Mutating an antibody Fv against a putative U5 snRNP helicase

The target was a putative U5 small nuclear ribonucleoprotein helicase from Spirurina, or possibly one domain of it.

Target sequence: MAHVCLEKVLWCLQATELGRIASHFYCTYETMQTYNQLLKATATEIDLFRIFSMSAEFKHIMVREEEKLELQKLAEHVPVPIKESLEESSAKVNVLLQAYISQLKLEGFALQSDMVFISQSAGRLFRALFEIVLWRGWAHLAQVCDFL

Starting Fv, numbered sequentially along each chain: VH: DVQLQESGPSLVKPSQTLSLTCSVTGDSVRSSKWSWIRKFPGNRLEYMGFVNYRGRTLYNPSLKSRISITRDTSKNQYYLDLNSVTTEDTATYYCANLNKDYWGQGTLVTVSA VL: DIVLTQSPATLSVTPGNSVSLSCRASQSISDNLHWYQQKSHESPRLLIKYATTLQSGIPSRFSGSGSGTDFTLSINSVETEDFGMYFCQQTHGLIYTFGGGTKLEIK

A model of the two together, with the target as the first chain:
């Protein structure tokens, strides 16, 4: 009984801190759960972009058939490698975010519109991700986040 | 199609600064992480450092205050400066983008009096 | 600084035989380990990325295994064009590092 109660208290404290970060940066609960589940102390720059790309705020962004060739070309020029298949919706979000930060030119209007939507949320979502890393006390990963 | 080409002197005297240029075509130095690597006689590779898409740099600690990597986005070039060279800096120098598997052809730089 | 230790330093093999090359990391790097081949007077060529993924255009006799700290490059039925230097390289840290290399030579 005492062990179960202590475990529940520790779990509730974690949920409260995630709730505080989510409220401060206007992030969905689902996004915070995704970040908390996937972030690890050993995460790399590649992992950070991948995890960001899985944010619930971008669930509606889907790969259109006519976009596949342009996405492949963009992926060759983005700063950080894309490990996911470019047919995945999260890979599209990753490519578009990276195209935004490196000022790559897009030809498709639908791609441009999706990139603008991603860019409007990018700053606050990355900050929320960084706050989780700080809360967890991962000094090396915090340096990676800050360098980005 | 991306190409990287090193250029600079092949002979440098001790105590001088080794300066190399990497010319990039087919991709933007603004959009990626661009590195310098060298290969010593005896086939040992050393990662020297990079300049990234934000223009930020990190260097191999073994090179500390001797190394500087810069870029010129208008010329689509990035540069290596290695100060106070000794004969131990004799190596083949490569510019590279390891994340995209792009390598220059390499340039041999000999440091001798 | 993440140190990659390759062994053996030199490996002599008769063509047609199989070999394995070792790379050990000074700390866990997950799967962020890549294998390069470098022949005389050429730039390095990527063989395996992320420990196990064969790069496009590389013969299937090359394979990679391992995660964490211990990694292996295997060459099944070595061919004469396979002789040269082999390097492991990590992308886990902000500063990348290379292993010391293994020279694969004809016996």
């Amino acid at each position: 009984m005492a062990h179960v109660c202590l475990e529940k208290v520790l779990w509730c404290l974690q949920a409260t801190e995630l709730g505080r970060i989510a409220s401060h940066f206007y992030c969905t609960y689902e996004t915070m759960q995704t970040y908390n589940q996937l972030l690890k102390a050993t995460a790399t720059e590649i992992d950070l972009f991948r995890i960001f790309s899985m944010s619930a705020e971008f669930k509606h962004i889907m790969v259109r058939e006519e976009e596949k060739l342009e996405l492949q070309k963009l992926a060759e020029h983005v700063p950080v490698p894309i490990k996911e298949s470019l047919e995945e919706s999260s890979a599209k979000v990753n490519v578009l975010l990276q195209a935004y930060i490196s000022q790559l030119k897009l030809e498709g209007f639908a791609l441009q519109s999706d990139m603008v939507f991603i860019s409007q949320s990018a700053g606050r979502l990355f900050r929320a991700l960084f706050e989780i890393v700080l809360w967890r006390g991962w000094a090396h990963l915090a340096q990676v986040c800050d360098f980005l | 199609d991306v190409q990287l080409q090193e250029s600079g002197p092949s002979l440098v005297k001790p105590s001088q600064t080794l300066s190399l240029t990497c010319s990039v075509t087919g991709d933007s130095v603004r959009s990626s992480k661009w590195s310098w690597i060298r290969k010593f006689p005896g086939n040992r590779l050393e990662y020297m450092g990079f300049v990234n898409y934000r223009g930020r740099t990190l260097y191999n600690p073994s090179l500390k205050s001797r190394i500087s990597i810069t870029r010129d986005t208008s010329k689509n070039q990035y540069y290596l400066d290695l100060n106070s060279v000794t004969t131990e800096d004799t190596a083949t120098y490569y510019c590279a983008n390891l994340n995209k598997d792009y390598w220059g052809q390499g340039t041999l730089v000999t440091v001798s009096a | 600084d993440i140190v990659l230790t390759q062994s053996p330093a030199t490996l002599s093999v008769t063509p047609g035989n199989s070999v394995s090359l070792s790379c050990r990391a000074s700390q866990s790097i997950s799967d962020n380990l890549h294998w390069y081949q470098q022949k005389s007077h050429e730039s390095p060529r990527l063989l395996i990325k992320y420990a196990t993924t064969l790069q496009s255009g590389i013969p299937s006799r090359f394979s990679g295994s391992g995660s964490g700290t211990d990694f292996t490059l295997s060459i099944n039925s070595v061919e004469t064009e396979d002789f040269g230097m082999y390097f492991c390289q990590q992308t886990h840290g902000l500063i990348y590092t290379f292993g010391g290399g293994t020279k694969l030579e004809i016996k």

All structures and binding outcomes here were computed predictions, with no experiments behind them.

The first trial was light Tyr50Ser, in CDR-L2, and modeling suggested that it greatly loosened binding relative to the starting design. The tyrosine had rested against target Ile46 and Lys83, a surface that a small serine probably could not cover. The mutant could not be placed reliably on the target, so its contacts remained unknown. The starting design was kept.

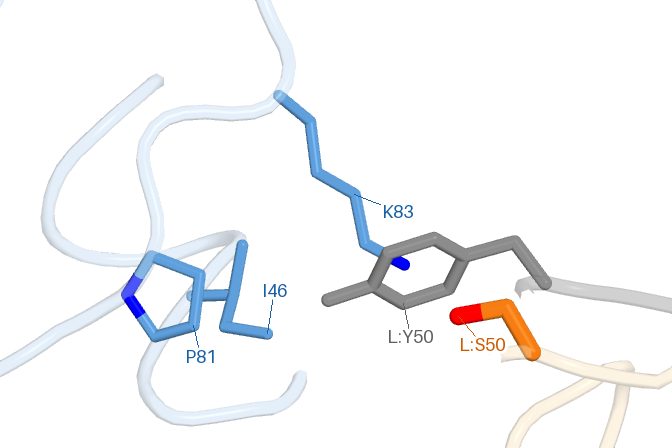
Light Tyr50Ser beside target Ile46, Pro81 and Lys83, with the old side chain in gray, the new one in orange and target residues in blue. Throughout, dashed lines are the polar contacts of just the one model drawn; the description keeps to bonds found in a majority of the models.

The second trial, heavy Asn99Asp + heavy Lys100Tyr in CDR-H3, appeared in the prediction to favor binding. Heavy position 99 lay against target Pro81 before and after. Heavy Lys100 had touched target His77 and hydrogen-bonded to the backbone of Glu76 and His77. The tyrosine instead lay against target Glu76 and Pro81 and bonded to the backbone of Val78. Aromatic rings often sit well on proline, which may explain the gain, although neither mutation was tested alone. Both were carried forward.

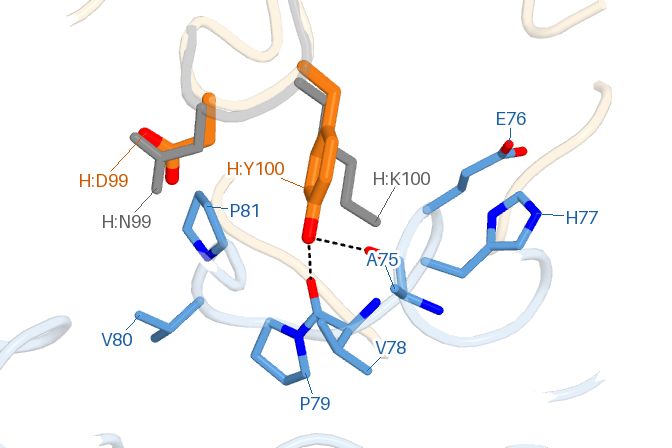
Heavy Asn99Asp + heavy Lys100Tyr beside the target stretch from Ala75 to Pro81.

When the third trial introduced heavy Tyr53Phe + light His92Val into the best design so far, predicted binding improved. Heavy position 53, in CDR-H2, stayed against target Pro79 and Ile101, and light position 92, in CDR-L3, stayed against target Thr42. Heavy Ser32 also gained a hydrogen bond to the backbone of target Pro79. Both mutations removed polar groups while preserving packing, but the contacts did not reveal which mattered more. Both were kept.

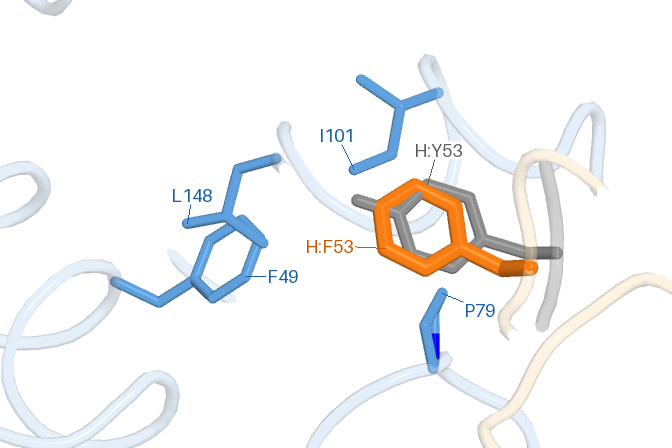
Heavy Tyr53Phe with target Phe49, Pro79, Ile101 and Leu148.

In the fourth trial, heavy Leu58Ile in CDR-H2 was predicted to impair binding. Either side chain touched target Phe147, but heavy Arg54 lost its packing against target Leu148, while heavy Asn52 gained contact with Phe147. Isoleucine branches closer to the backbone than leucine and may have shifted the loop's fit. Leucine was retained.

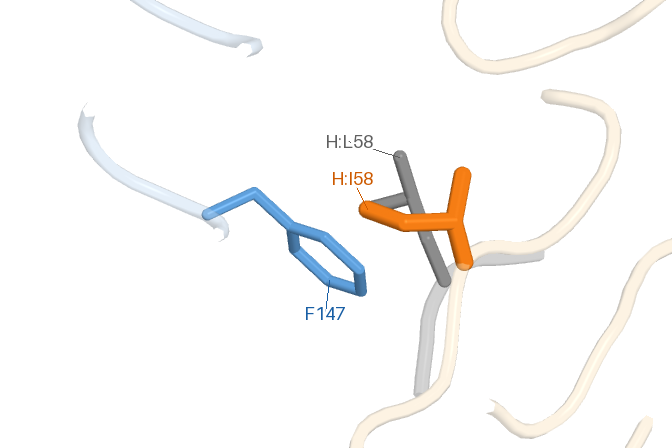
Heavy Leu58Ile next to target Phe147.

According to the model, the fifth trial, heavy Phe53His + light Ser30Asp, probably enhanced recognition of the target. The histidine kept a ring against target Pro79 and Ile101. In CDR-L1, light Ser30 had only grazed target Thr42, whereas the aspartate packed against it, hydrogen-bonded to it and formed a salt bridge with target Lys40. Hydrogen bonds also appeared from the backbone of heavy Ser31 to target Ser102, and from heavy Tyr100 to the backbone of target Ala75 and Val80. The new charge pair was a plausible contributor, though it was not isolated. Both mutations were carried forward.

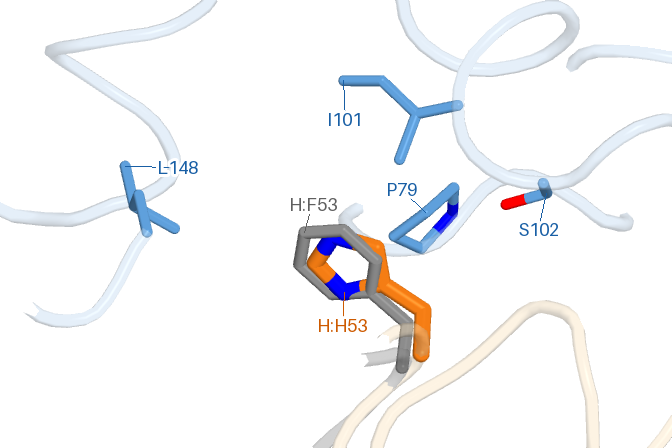
Heavy Phe53His with target Pro79, Ile101, Ser102 and Leu148.

For the sixth trial, heavy Arg56Lys in CDR-H2, computed affinity rose above that of the best design so far. Like the arginine, the lysine lay against target Phe147 and bonded to the backbone of Asp146, but it added a salt bridge to that aspartate. The shorter side chain may have placed its charge more comfortably. The lysine was adopted.

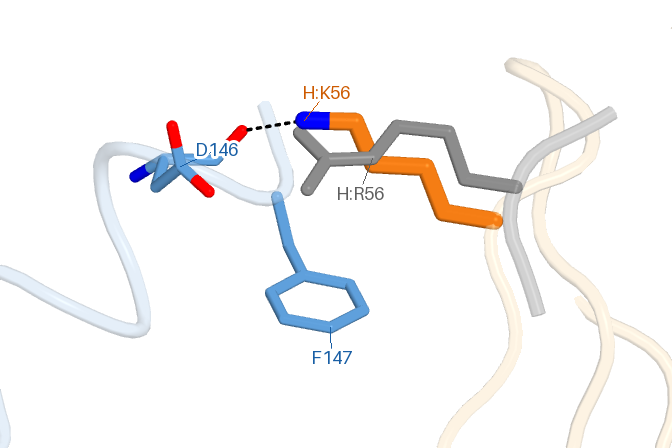
Heavy Arg56Lys beside target Asp146 and Phe147.

The seventh trial was heavy Tyr100Val, and the modeled complex suggested much looser binding. The tyrosine had covered target Glu76, Val80 and Pro81 and bonded to the backbone of Ala75, Val78 and Val80. Valine, short and lacking a hydroxyl, made no lasting contact. In CDR-H1, heavy Asp27 and Ser31 also lost their hydrogen bonds to target His77, as did heavy Ser32 to target Pro79. The tyrosine therefore seemed to help seat the neighboring loop, and it was retained.

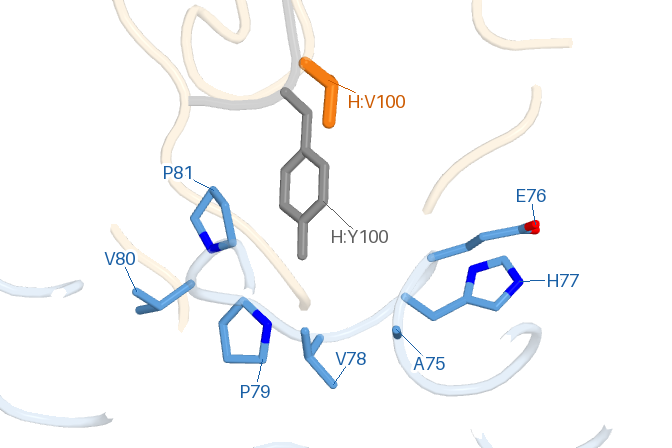
Heavy Tyr100Val alongside target residues Ala75 through Pro81.

Taken on its own in the eighth trial, heavy Ser28Val appeared to disfavor binding in the model. Neither residue at this CDR-H1 position held any persistent contact with the target. Even so, heavy Arg30 lost its hydrogen bond to target Gln103, and heavy Ser32 lost its bond to the backbone of target Pro79. The effect was presumably indirect, through the shape of the loop. The mutation was dropped.

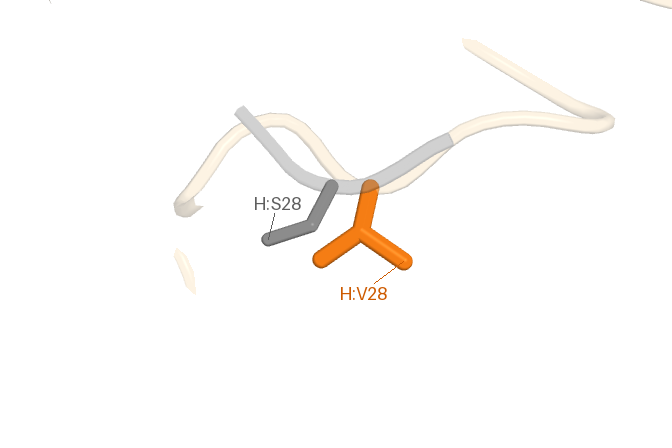
Heavy Ser28Val, with no target residue near enough to be drawn.

When light Leu94Ile, in CDR-L3, entered the best design so far in the ninth trial, predicted binding declined sharply. Leucine had reached target Gln143, Val144 and Phe147, but isoleucine missed Phe147. The salt bridges from heavy Lys56 to target Asp146 and from light Asp30 to target Lys40 also disappeared, as did the bond from heavy Tyr100 to the backbone of target Ala75. Since these isomers are similarly hydrophobic, shape was the likely cause. Leucine stayed.

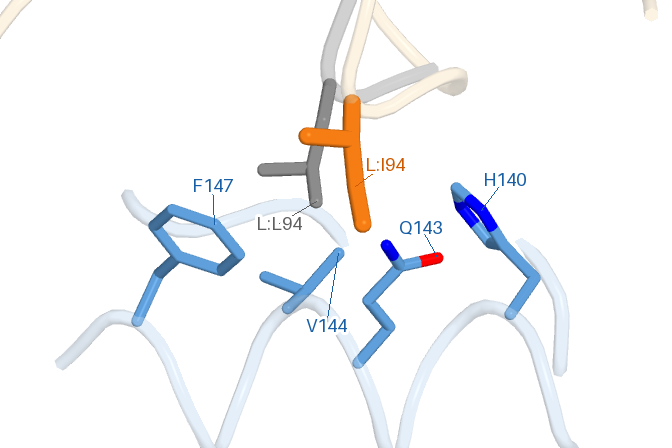
Light Leu94Ile with target His140, Gln143, Val144 and Phe147.

Introduced in the tenth trial, light Ile29Leu + light Tyr50Phe had little effect on predicted binding. In CDR-L1, light position 29 gave up a marginal contact with target Thr42, and light Asp30 stopped packing against that threonine. Light Phe50 lay against target Lys83 as the tyrosine had. Read alongside the serine of the first trial, this suggested that the ring mattered more than the hydroxyl. Neither mutation was adopted.

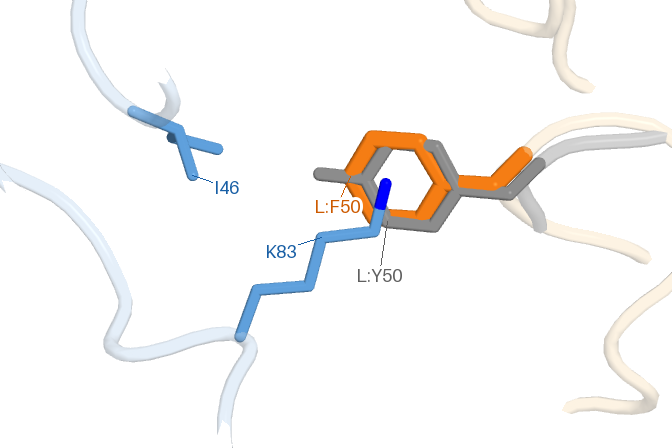
Light Tyr50Phe beside target Ile46 and Lys83.

Per the model, the eleventh trial, heavy Ser32Ile + heavy His53Phe, probably left recognition about as it was. Heavy Ile32 packed against target Pro79, replacing the serine's hydrogen bond to its backbone. Heavy Phe53 still touched target Pro79 and Ile101 and added Ser102. Heavy Lys56 moved its hydrogen bond from the backbone of target Asp146 to that of Phe147, heavy Asn52 lost its own bond there, and heavy Arg54 stopped packing against target Leu148. Gains and losses may have canceled, and the pair was not kept.

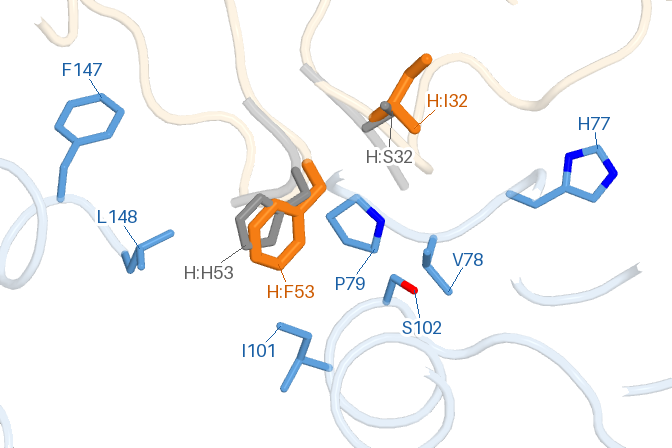
Heavy Ser32Ile + heavy His53Phe among target residues including Pro79, Ile101, Ser102 and Phe147.

For the twelfth trial, heavy Lys56Arg + heavy Tyr100Arg, computed affinity fell far below that of the best design so far. Heavy Arg56 matched the lysine's contacts, this time including the salt bridge to target Asp146, so that bridge did not require lysine. Heavy Arg100 kept only the bond to the backbone of target Val78 and the contact with Pro81. Heavy Arg30 and Asn52 lost their bonds to target Gln103 and Phe147, respectively. Losing the tyrosine probably explained much of the fall, although undoing the sixth trial may have added to it. Both mutations were dropped.

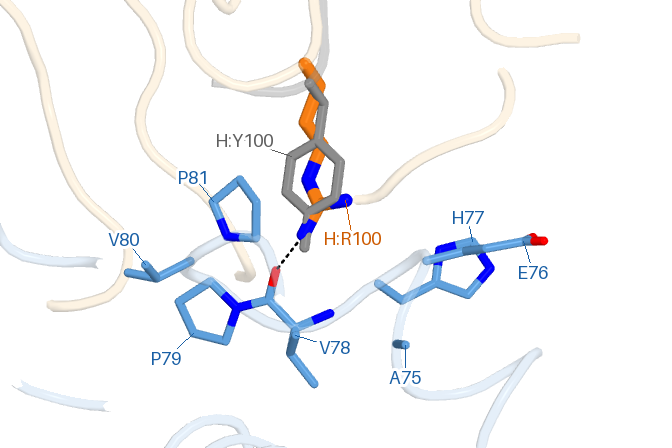
Heavy Tyr100Arg beside the target segment from Ala75 to Pro81.

The thirteenth trial was heavy Arg30Leu + heavy Arg54Ser, and the modeled complex pointed to looser binding. Heavy Arg30 had hydrogen-bonded to target Gln103, whereas leucine merely brushed Ser102. Heavy Arg54 had lain against target Leu148 and bonded to its backbone, whereas serine held no stable contact. Heavy Lys56 also lost its salt bridge and hydrogen bond with target Asp146, bonding to the backbone of Phe147 in place of heavy Asn52. Long hydrogen-bond donors seemed useful at one or both sites, and the arginines stayed.

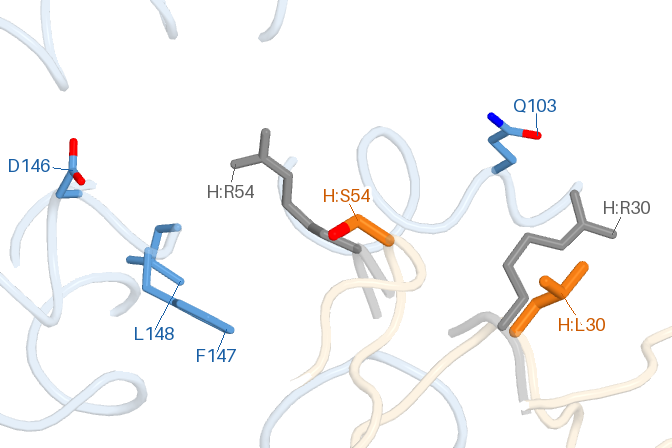
Heavy Arg30Leu + heavy Arg54Ser with target Gln103, Asp146, Phe147 and Leu148.

The fourteenth trial, heavy Ser31Tyr + heavy Thr57Gln, appeared in the prediction to disfavor binding strongly. Heavy Tyr31 leaned on target Ser102 and Leu104, but the hydrogen bonds this position had made to target His77 and Ser102 were gone. Heavy position 57, in CDR-H2, only skimmed target Phe147 either way. Heavy Ser32 gained packing against target Pro79, but heavy Lys56 lost its salt bridge, and heavy Tyr100 lost its bonds to target Ala75 and Val80. The bulky new ring may have displaced the binder, although the mutations were not separated. Neither was kept.

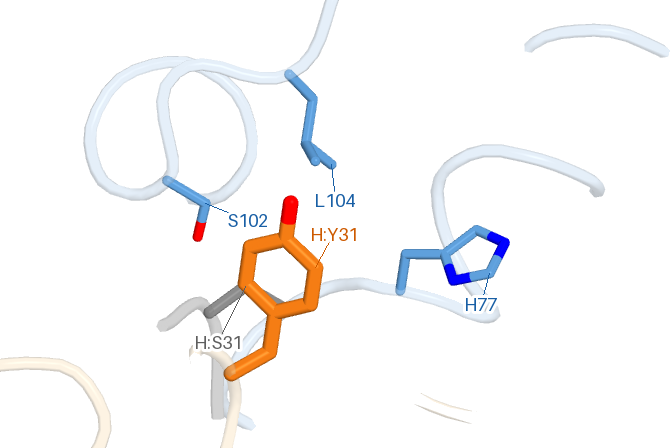
Heavy Ser31Tyr near target His77, Ser102 and Leu104.

The best design overall came from the sixth trial. It carried heavy Tyr53His + Arg56Lys + Asn99Asp + Lys100Tyr and light Ser30Asp + His92Val, had a confidently modeled interface, and was predicted to bind far better than the starting design.

Final sequence: VH: DVQLQESGPSLVKPSQTLSLTCSVTGDSVRSSKWSWIRKFPGNRLEYMGFVNHRGKTLYNPSLKSRISITRDTSKNQYYLDLNSVTTEDTATYYCANLDYDYWGQGTLVTVSA VL: DIVLTQSPATLSVTPGNSVSLSCRASQSIDDNLHWYQQKSHESPRLLIKYATTLQSGIPSRFSGSGSGTDFTLSINSVETEDFGMYFCQQTVGLIYTFGGGTKLEIK

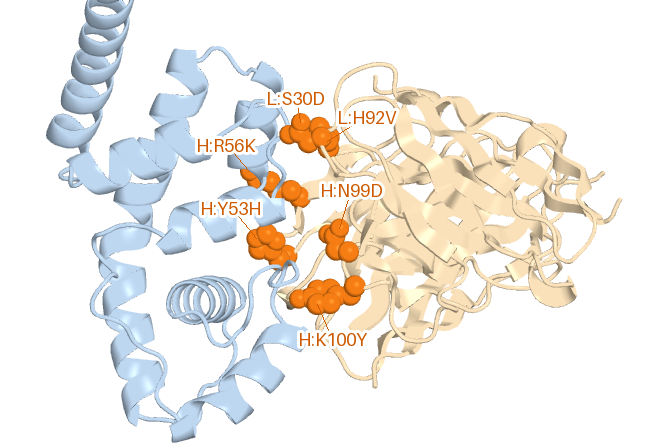
The whole final complex, with the target in pale blue, the binder in pale orange and the side chains that differ from the start as orange spheres.

The predictions favored a tyrosine at heavy position 100, where it could both pack against the target's Ala75 to Pro81 stretch and bond to its backbone. Small, polar heavy Ser31 sat nearby, with a ring at heavy position 53 against target Pro79 and Ile101. Around target Phe147, they favored leucines at light position 94 and heavy position 58, alongside heavy Phe50. Target Lys83 was best served by an aromatic ring at light position 50. The favored design also paired charges: heavy Lys33 and Lys56 with target Glu45 and Asp146, and light Asp30 and Asp31 with target Lys40 and Lys83. Heavy Asp99 was a less certain choice, since it sat near the like charge of target Glu45 and was never tested alone.

The predictions argued against small side chains at heavy position 100 or light position 50, isoleucine in place of either leucine, and valine at heavy position 28, even though it lay off the interface. Less directly, paired mutations warned against arginine at heavy position 100, bulk at heavy position 31, and removing heavy Arg30 and Arg54 together.